Changing a nanobody against Roseibacillus acylphosphatase

The target, acylphosphatase from Roseibacillus: MIARQTIFEGRVQGVGFRYSCKELAKGYDLTGSVENLPDGTVRLILQGEAHEIDEYLQDLSEESALAHHIKGSLTTPVEVDENRIGFLILK

The starting nanobody, numbered sequentially along its chain: EVQLVESGGGLVQAGGSLRLSCAASGFSIRNSFAYWYRQAPGKEREWVAAIFLSGSTSYADSVKGRFTISRDNSKNTVYLQMNSLKPEDTAVYYCNVIPEVARWDAENYWGQGTQVTVSS

Backbone model:
Amino acid sequence: MIARQTIFEGRVQGVGFRYSCKELAKGYDLTGSVENLPDGTVRLILQGEAHEIDEYLQDLSEESALAHHIKGSLTTPVEVDENRIGFLILK
Amino acid sequence: EVQLVESGGGLVQAGGSLRLSCAASGFSIRNSFAYWYRQAPGKEREWVAAIFLSGSTSYADSVKGRFTISRDNSKNTVYLQMNSLKPEDTAVYYCNVIPEVARWDAENYWGQGTQVTVSS
């Protein structure tokens, strides 16, 4: 089990991006969260098996509606939160 | 050794200007998200400005039109140009960089901060 953060820049706020991330997460054995940041980016946290995270991120970037909104992204490791339950839209 | 060093802070009268520098060593800022934050005494650290991989910038409402973030890849340095300074801008300013090539040893990199004091 690992955890990764991906920060997305682009037209990613106010366009249903966080909802789409949550809907996609239903197809994976992952926990995590998605939130709008004050800088206009979206922060996605995914926690689970590495191959599940990789497959999720590949599907997210290949979905045409979401791909049009993403101008760039950075994925970095973060600490696993053992108390994390489900996939949440934070703000 | 990996370091971020902020400089350029000081005491300035309201309406004045300062340019902060955040010099990085031990890694490249070329493919990074870079941020400026500030923290006034007794307050939470707040985001001020960001510059993204694409070169696009974003600013907190309280500083829009007065502050400009920039990046000089050849000098491996991030800047914050602060104009029309107000007493409420008084804070310690911190640089934060999230590099693209974060790996098993990678962390978010933070500087130690530089004090900005704006007198009325």

Nothing here has been assayed: all structures and effects on binding are a model's predictions.

1. With the starting nanobody as the reference, the first mutant changes phenylalanine 52 to leucine and serine 58 to glycine, both in CDR2. Phe52 rests against target Glu9, Asp39 and Thr41, while Ser58 hydrogen bonds to the Asp39 backbone. The mutant is predicted to bind far worse. The model finds no reliable placement for it, perhaps because a broad ring and a hydrogen-bonding hydroxyl disappear together.

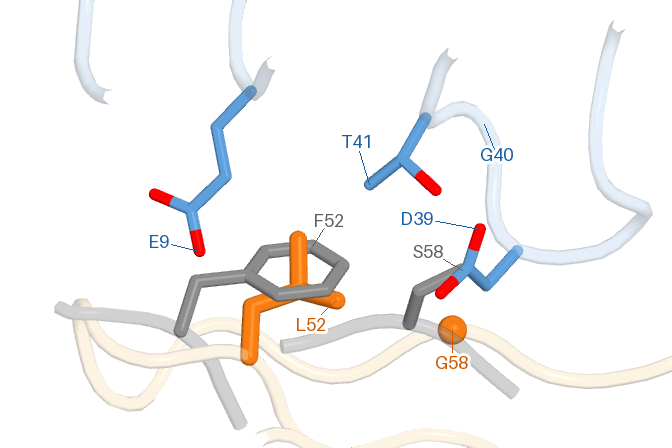
Phenylalanine 52 to leucine and serine 58 to glycine near target Glu9, Asp39 and Thr41, with old side chains gray, new ones orange and target residues blue. Throughout, dashed lines are the polar contacts of just the one model drawn; the description keeps to bonds found in a majority of the models.

2. This mutant changes phenylalanine 52 to tryptophan and, in CDR3, glutamate 100 to leucine. Phe52 covers the patch around target Thr41, and Glu100 lies against target Leu74. The pair scores far below the reference. Its position on the target is uncertain; tryptophan may be too bulky, though the loss of glutamate could also matter.

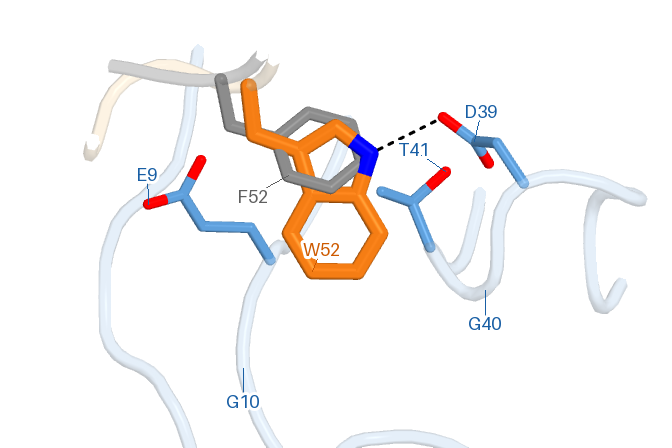
Phenylalanine 52 to tryptophan, beside target Glu9, Asp39 and Thr41.

3. Next come phenylalanine 33 to tyrosine in CDR1 and leucine 53 to phenylalanine in CDR2. Phe33 contacts target Ile7, Glu9 and Leu74, and Leu53 also meets Leu74. In the prediction, this mutant comes out far behind. No dependable complex emerges. Both side chains grow, which could crowd the target's strands around Leu74.

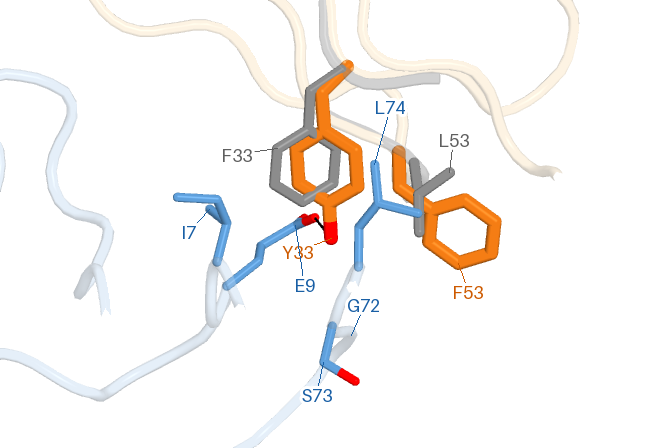
Phenylalanine 33 to tyrosine and leucine 53 to phenylalanine, with target Ile7, Glu9 and Leu74.

4. Changing tyrosine 35 to phenylalanine and phenylalanine 52 to tyrosine removes one hydroxyl and adds another. Tyr35, in CDR1, hydrogen bonds to target Asp39, which Phe52 also touches. Predicted binding is far worse. The model cannot settle the complex, but the first change removes a hydrogen bond donor and the second might bury a polar group awkwardly.

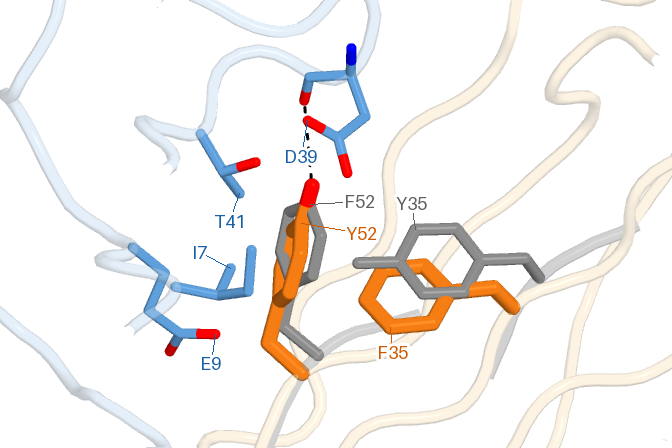
Tyrosine 35 to phenylalanine and phenylalanine 52 to tyrosine, with target Glu9, Asp39 and Thr41.

5. Phenylalanine 33 to tyrosine is now paired with isoleucine 98 to phenylalanine in CDR3. Both original residues press against target Leu74. The mutant scores below the reference. Its contacts cannot be read with confidence, so crowding of that leucine by two larger neighbors is only a possible explanation.

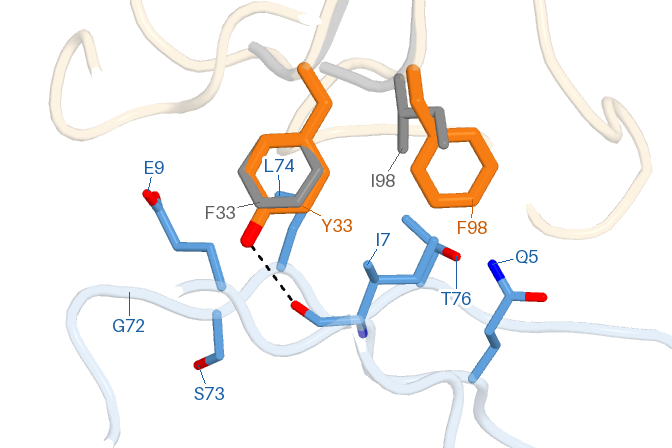
Phenylalanine 33 to tyrosine and isoleucine 98 to phenylalanine, with target Ile7, Leu74 and Thr76.

6. Two CDR3 residues with no steady target contact change: aspartate 105 to leucine and asparagine 108 to aspartate. The mutant is predicted to bind far better and becomes the reference, carrying both changes forward. Leu105 only grazes target Thr75 and Pro77, and Asp108 makes no lasting contact. Elsewhere, binder Arg103 gains a salt bridge to target Glu62, binder Trp104 meets target Leu57, and binder Phe33 reaches target Ser73, while binder Tyr35 loses its hydrogen bond and packing with target Asp39. The changes may help CDR3 settle against the helical surface bearing Leu57 and Glu62, though neither can be credited alone.

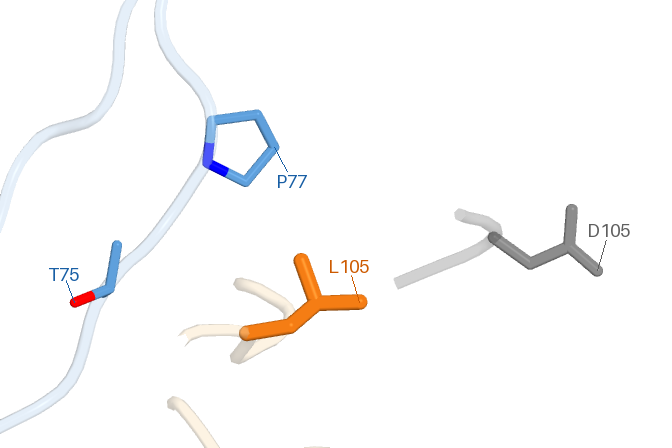
Aspartate 105 to leucine near target Thr75 and Pro77, with the old binder laid onto the new pose.

7. The next changes are serine 58 to histidine and alanine 106 to glutamine. Ser58 touches target Asp39 and bonds to its backbone. Ala106, in CDR3, sits against target Leu74 and shares a backbone-to-backbone hydrogen bond with target Thr75. The prediction puts this mutant far behind the new reference. It has no trustworthy pose, possibly because both sites approach the target backbone too closely for larger side chains.

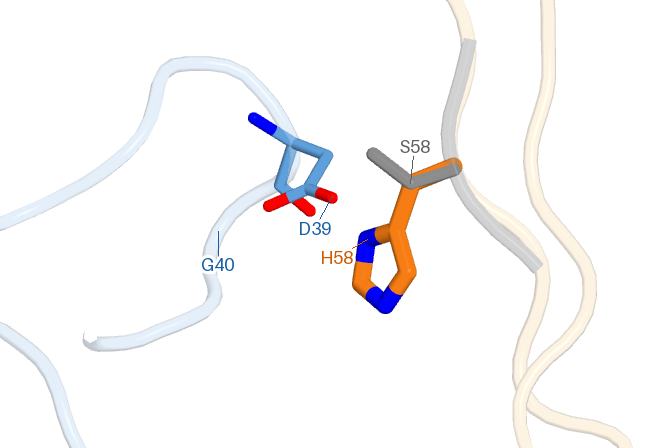
Serine 58 to histidine near target Asp39 and Gly40, with the mutant laid onto the reference pose.

8. Within CDR2, this mutant changes phenylalanine 52 to proline and serine 56 to alanine. Phe52 spans target Glu9, Asp39 and Thr41, whereas Ser56 only brushes target Glu9 and Lys71. It scores far below the reference. No clear binding arrangement appears; proline removes the aromatic surface and may also distort the loop.

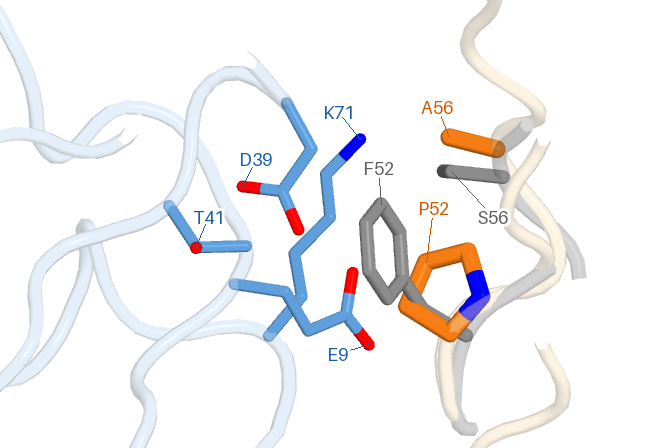
Phenylalanine 52 to proline and serine 56 to alanine, overlaid on the reference pose near target Glu9, Asp39 and Lys71.

9. Here the changes are phenylalanine 33 to proline and serine 54 to isoleucine. Phe33 contacts target Ile7, Glu9, Ser73 and Leu74. Ser54, in CDR2, hydrogen bonds to target Glu9 through both backbone and side chain, and touches target Lys71. The mutant is predicted to bind far worse. The model cannot place it reliably, plausibly because it lacks both a central ring and a hydroxyl suited to the target's carboxylate.

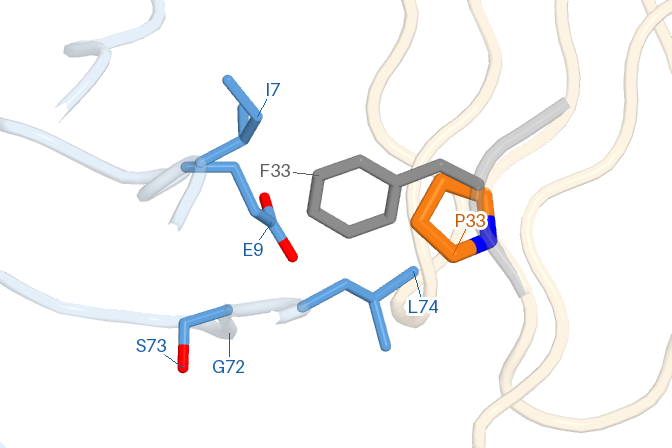
Phenylalanine 33 to proline, overlaid on the reference pose near target Ile7, Glu9, Ser73 and Leu74.

10. Phenylalanine 33 to tyrosine is combined with leucine 53 to proline. Both original residues touch target Leu74, and Leu53 also lies against target Gly72. This combination comes out far behind in the prediction, with no well-defined complex. All three mutants carrying Tyr33 lose ground, suggesting that the extra hydroxyl fits poorly, although each includes a second change.

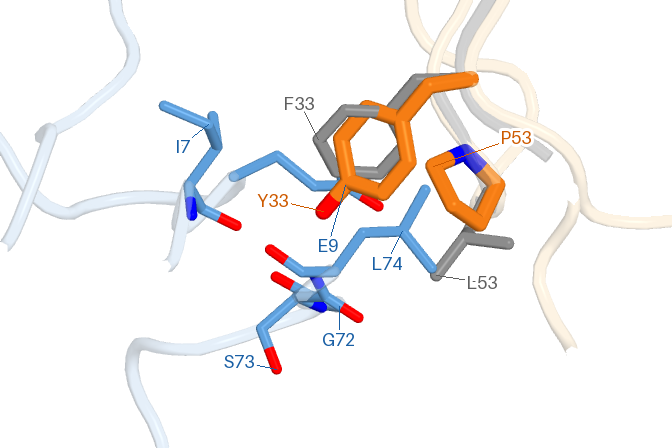
Phenylalanine 33 to tyrosine and leucine 53 to proline, overlaid on the reference pose near target Ile7, Gly72 and Leu74.

11. In CDR3, the mutant changes proline 99 to alanine and arginine 103 to lysine. Pro99 has no steady target contact, while Arg103 forms the salt bridge with target Glu62. It scores above the reference and replaces it, so both changes are kept. Lys103 preserves the salt bridge, and Ala99 still makes no lasting contact. The contacts therefore do not explain the gain; a less constrained loop or a better-fitting lysine might.

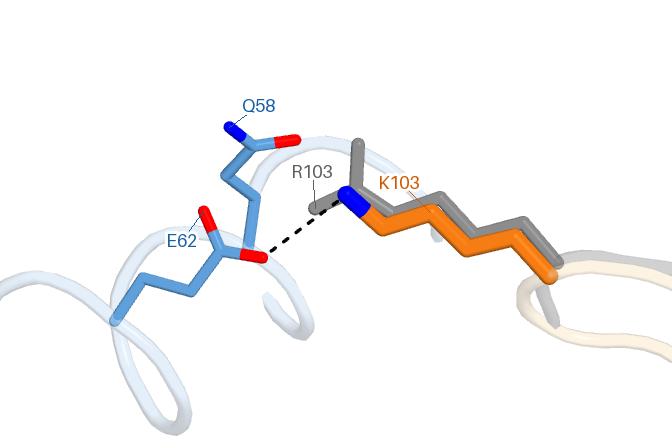
Arginine 103 to lysine, beside target Gln58 and Glu62.

12. Serine 58 to glycine now accompanies isoleucine 98 to tyrosine. Ser58 bonds to the backbone of target Asp39, and Ile98 rests on target Leu74. Predicted binding is far worse. Gly58 merely skims Asp39, and Tyr98 contacts target Thr76 instead of Leu74. Binder Leu105 gains firmer contact with target Pro77, but this apparently cannot offset the lost hydrogen bond and hydrophobic packing.

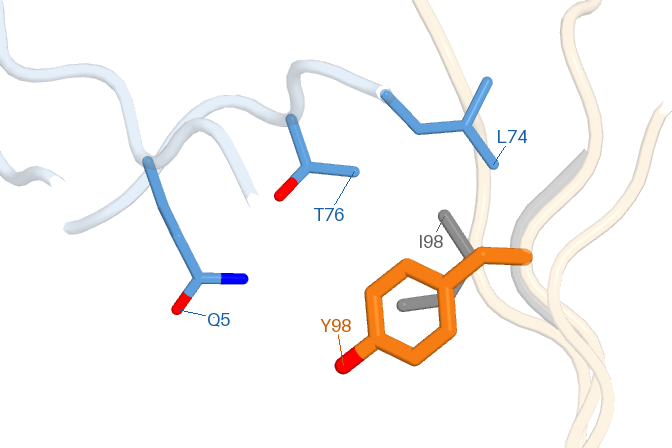
Isoleucine 98 to tyrosine, with target Gln5, Leu74 and Thr76.

13. This mutant changes tyrosine 35 to aspartate and serine 58 to aspartate. Tyr35 lightly touches target Ile7 and Asp39, and Ser58 bonds to the Asp39 backbone. The pair falls far behind in the prediction. No reliable pose results, and a likely reason is repulsion between the new carboxylates and the target's own at Asp39.

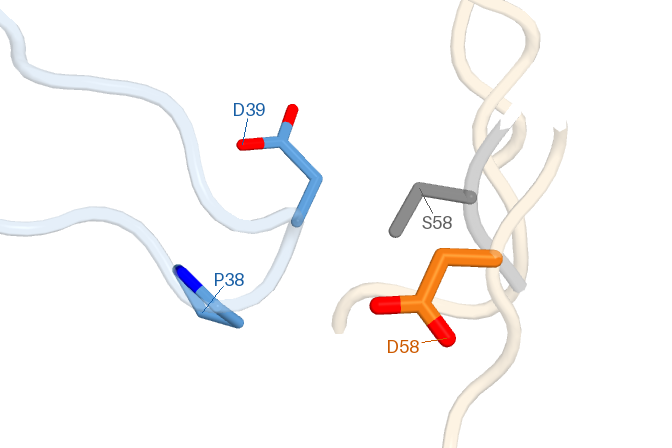
Serine 58 to aspartate, beside target Pro38 and Asp39.

14. The changes are phenylalanine 33 to arginine and isoleucine 98 to phenylalanine. Both original side chains meet target Leu74, with Phe33 also covering target Ile7, Glu9 and Ser73. The mutant scores far below the reference, and its placement is unresolved. Arginine could in principle pair with Glu9, but it probably substitutes poorly for a flat ring over Ile7 and Leu74; the larger Phe98 may contribute.

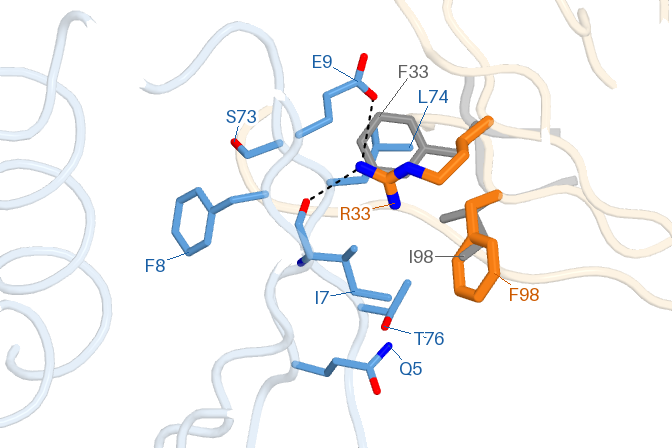
Phenylalanine 33 to arginine and isoleucine 98 to phenylalanine, with target Ile7, Glu9 and Leu74.

15. Asparagine 31 to arginine, in CDR1, joins isoleucine 98 to aspartate. Asn31 just reaches target Leu74, while Ile98 makes fuller contact with it. This mutant is predicted to bind worse. Arg31 finds no steady partner, and Asp98 only grazes Leu74, consistent with charged groups being poor neighbors for a hydrophobic side chain.

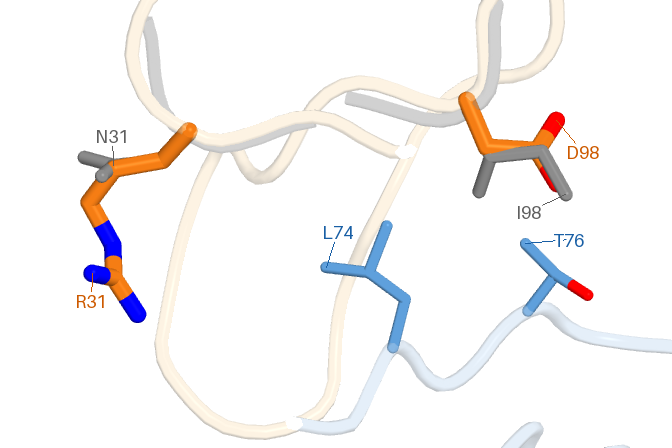
Asparagine 31 to arginine and isoleucine 98 to aspartate, with target Leu74 and Thr76.

16. Next are tyrosine 35 to asparagine and lysine 103 to arginine. Tyr35 brushes target Ile7 and Asp39, and Lys103 pairs with target Glu62. The prediction leaves the mutant far behind, without a dependable pose. Because arginine formed the same salt bridge in an earlier reference, suspicion falls mainly on Asn35. The tyrosine ring may support neighboring binder residues despite its slight target contact.

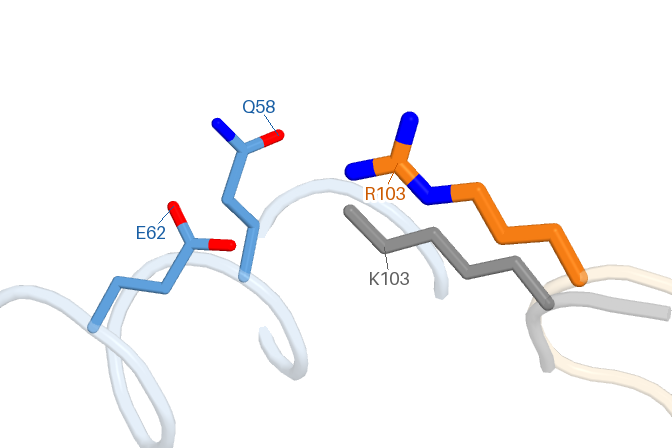
Lysine 103 to arginine, beside target Gln58 and Glu62.

17. Serine 58 to threonine is tested with isoleucine 98 to tyrosine. The original residues contact target Asp39 and Leu74, respectively. The mutant scores far below the reference. Thr58 retains both the hydrogen bond and the packing of serine, whereas Tyr98 again meets target Thr76 instead of Leu74. That shift, shared with mutant 12, makes tyrosine the likelier cause, though it is not tested alone.

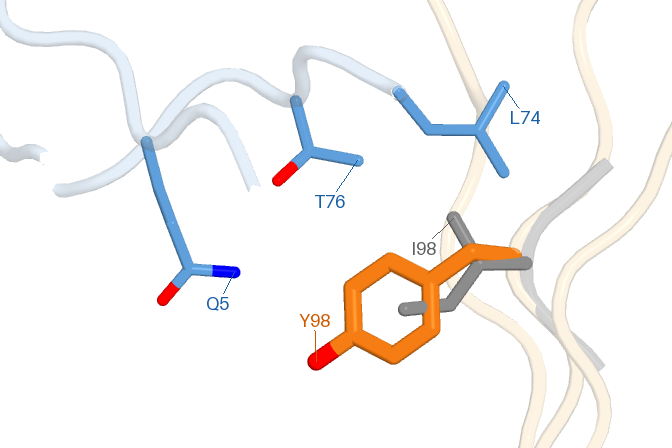
Isoleucine 98 to tyrosine, near target Gln5, Leu74 and Thr76.

18. This mutant changes serine 32 to methionine in CDR1 and leucine 53 to tyrosine. Ser32 lightly contacts target Leu74, and Leu53 fits against target Gly72 and Leu74. It is predicted to bind far worse. Met32 remains marginal, and Tyr53 only skims target Glu9 and Lys71. Although binder Phe33 picks up contact with Gly72, the loss of leucine's packing probably matters more.

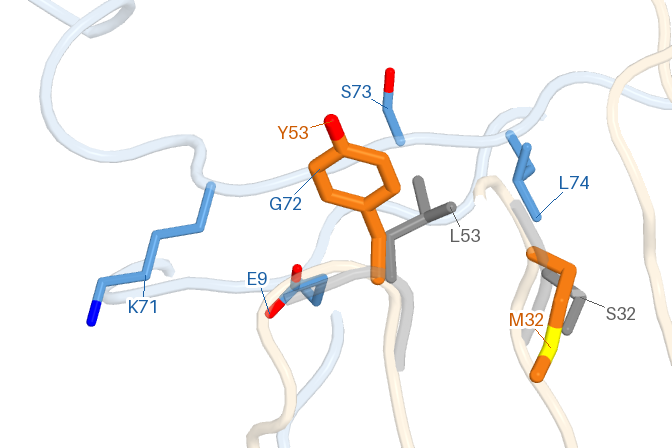
Serine 32 to methionine and leucine 53 to tyrosine, with target Glu9, Lys71, Gly72 and Leu74.

19. In CDR3, glutamate 100 to tryptophan accompanies tryptophan 104 to methionine. Glu100 touches target Leu74, and Trp104 lies against the target's helical Leu57 and Gln58. The mutant comes out far behind in the prediction. Trp100 still contacts Leu74, but Met104 leaves the helix and scarcely reaches target Thr75. This suggests that the helix favors a broad ring, although added bulk at binder position 100 could also hurt.

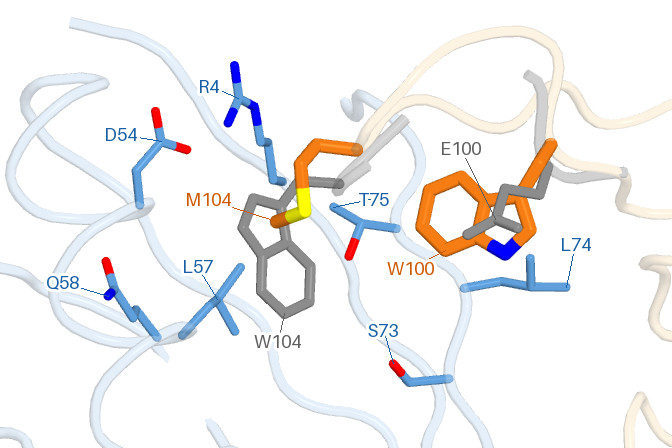
Glutamate 100 to tryptophan and tryptophan 104 to methionine, with target Leu57, Gln58, Leu74 and Thr75.

The best design overall is mutant 11, which is predicted to bind far better than the starting nanobody and has a confidently modelled interface. It carries proline 99 to alanine, arginine 103 to lysine, aspartate 105 to leucine and asparagine 108 to aspartate.

Its sequence is: EVQLVESGGGLVQAGGSLRLSCAASGFSIRNSFAYWYRQAPGKEREWVAAIFLSGSTSYADSVKGRFTISRDNSKNTVYLQMNSLKPEDTAVYYCNVIAEVAKWLAEDYWGQGTQVTVSS

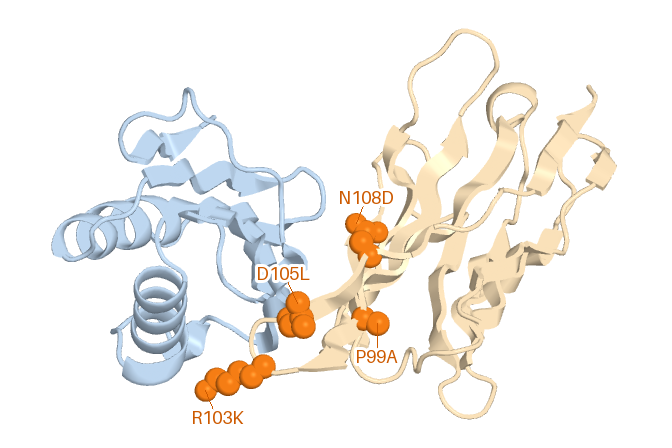
The final complex, with the target pale blue, the binder pale orange and side chains that differ from the start as orange spheres.

Against this target, the predictions favor a largely hydrophobic cover over the strand surface around its Leu74. The binder supplies an aromatic Phe33, aliphatic Leu53 and Ile98, packing from Glu100, and a small Ala106 whose backbone bonds to target Thr75. Beside this patch, binder Trp47 rests on the target's Pro38 and Asp39 loop, and binder Phe52 spans target Glu9, Asp39 and Thr41. Small hydroxyl-bearing residues at binder positions 54 and 58 provide hydrogen bonds to target Glu9 and the Asp39 backbone.

At the target helix, the favored arrangement is a positive charge at binder position 103 facing Glu62 and a tryptophan at 104 against Leu57 and Gln58. Both predicted gains come from paired CDR3 changes, mostly at residues with little direct contact. The predictions argue against larger rings at binder positions 53 and 98, replacement of the rings at 33, 35, 52 or 104, prolines at contact sites, and acidic groups near target Asp39. Since every mutant carries two changes, these preferences for individual positions remain inferences.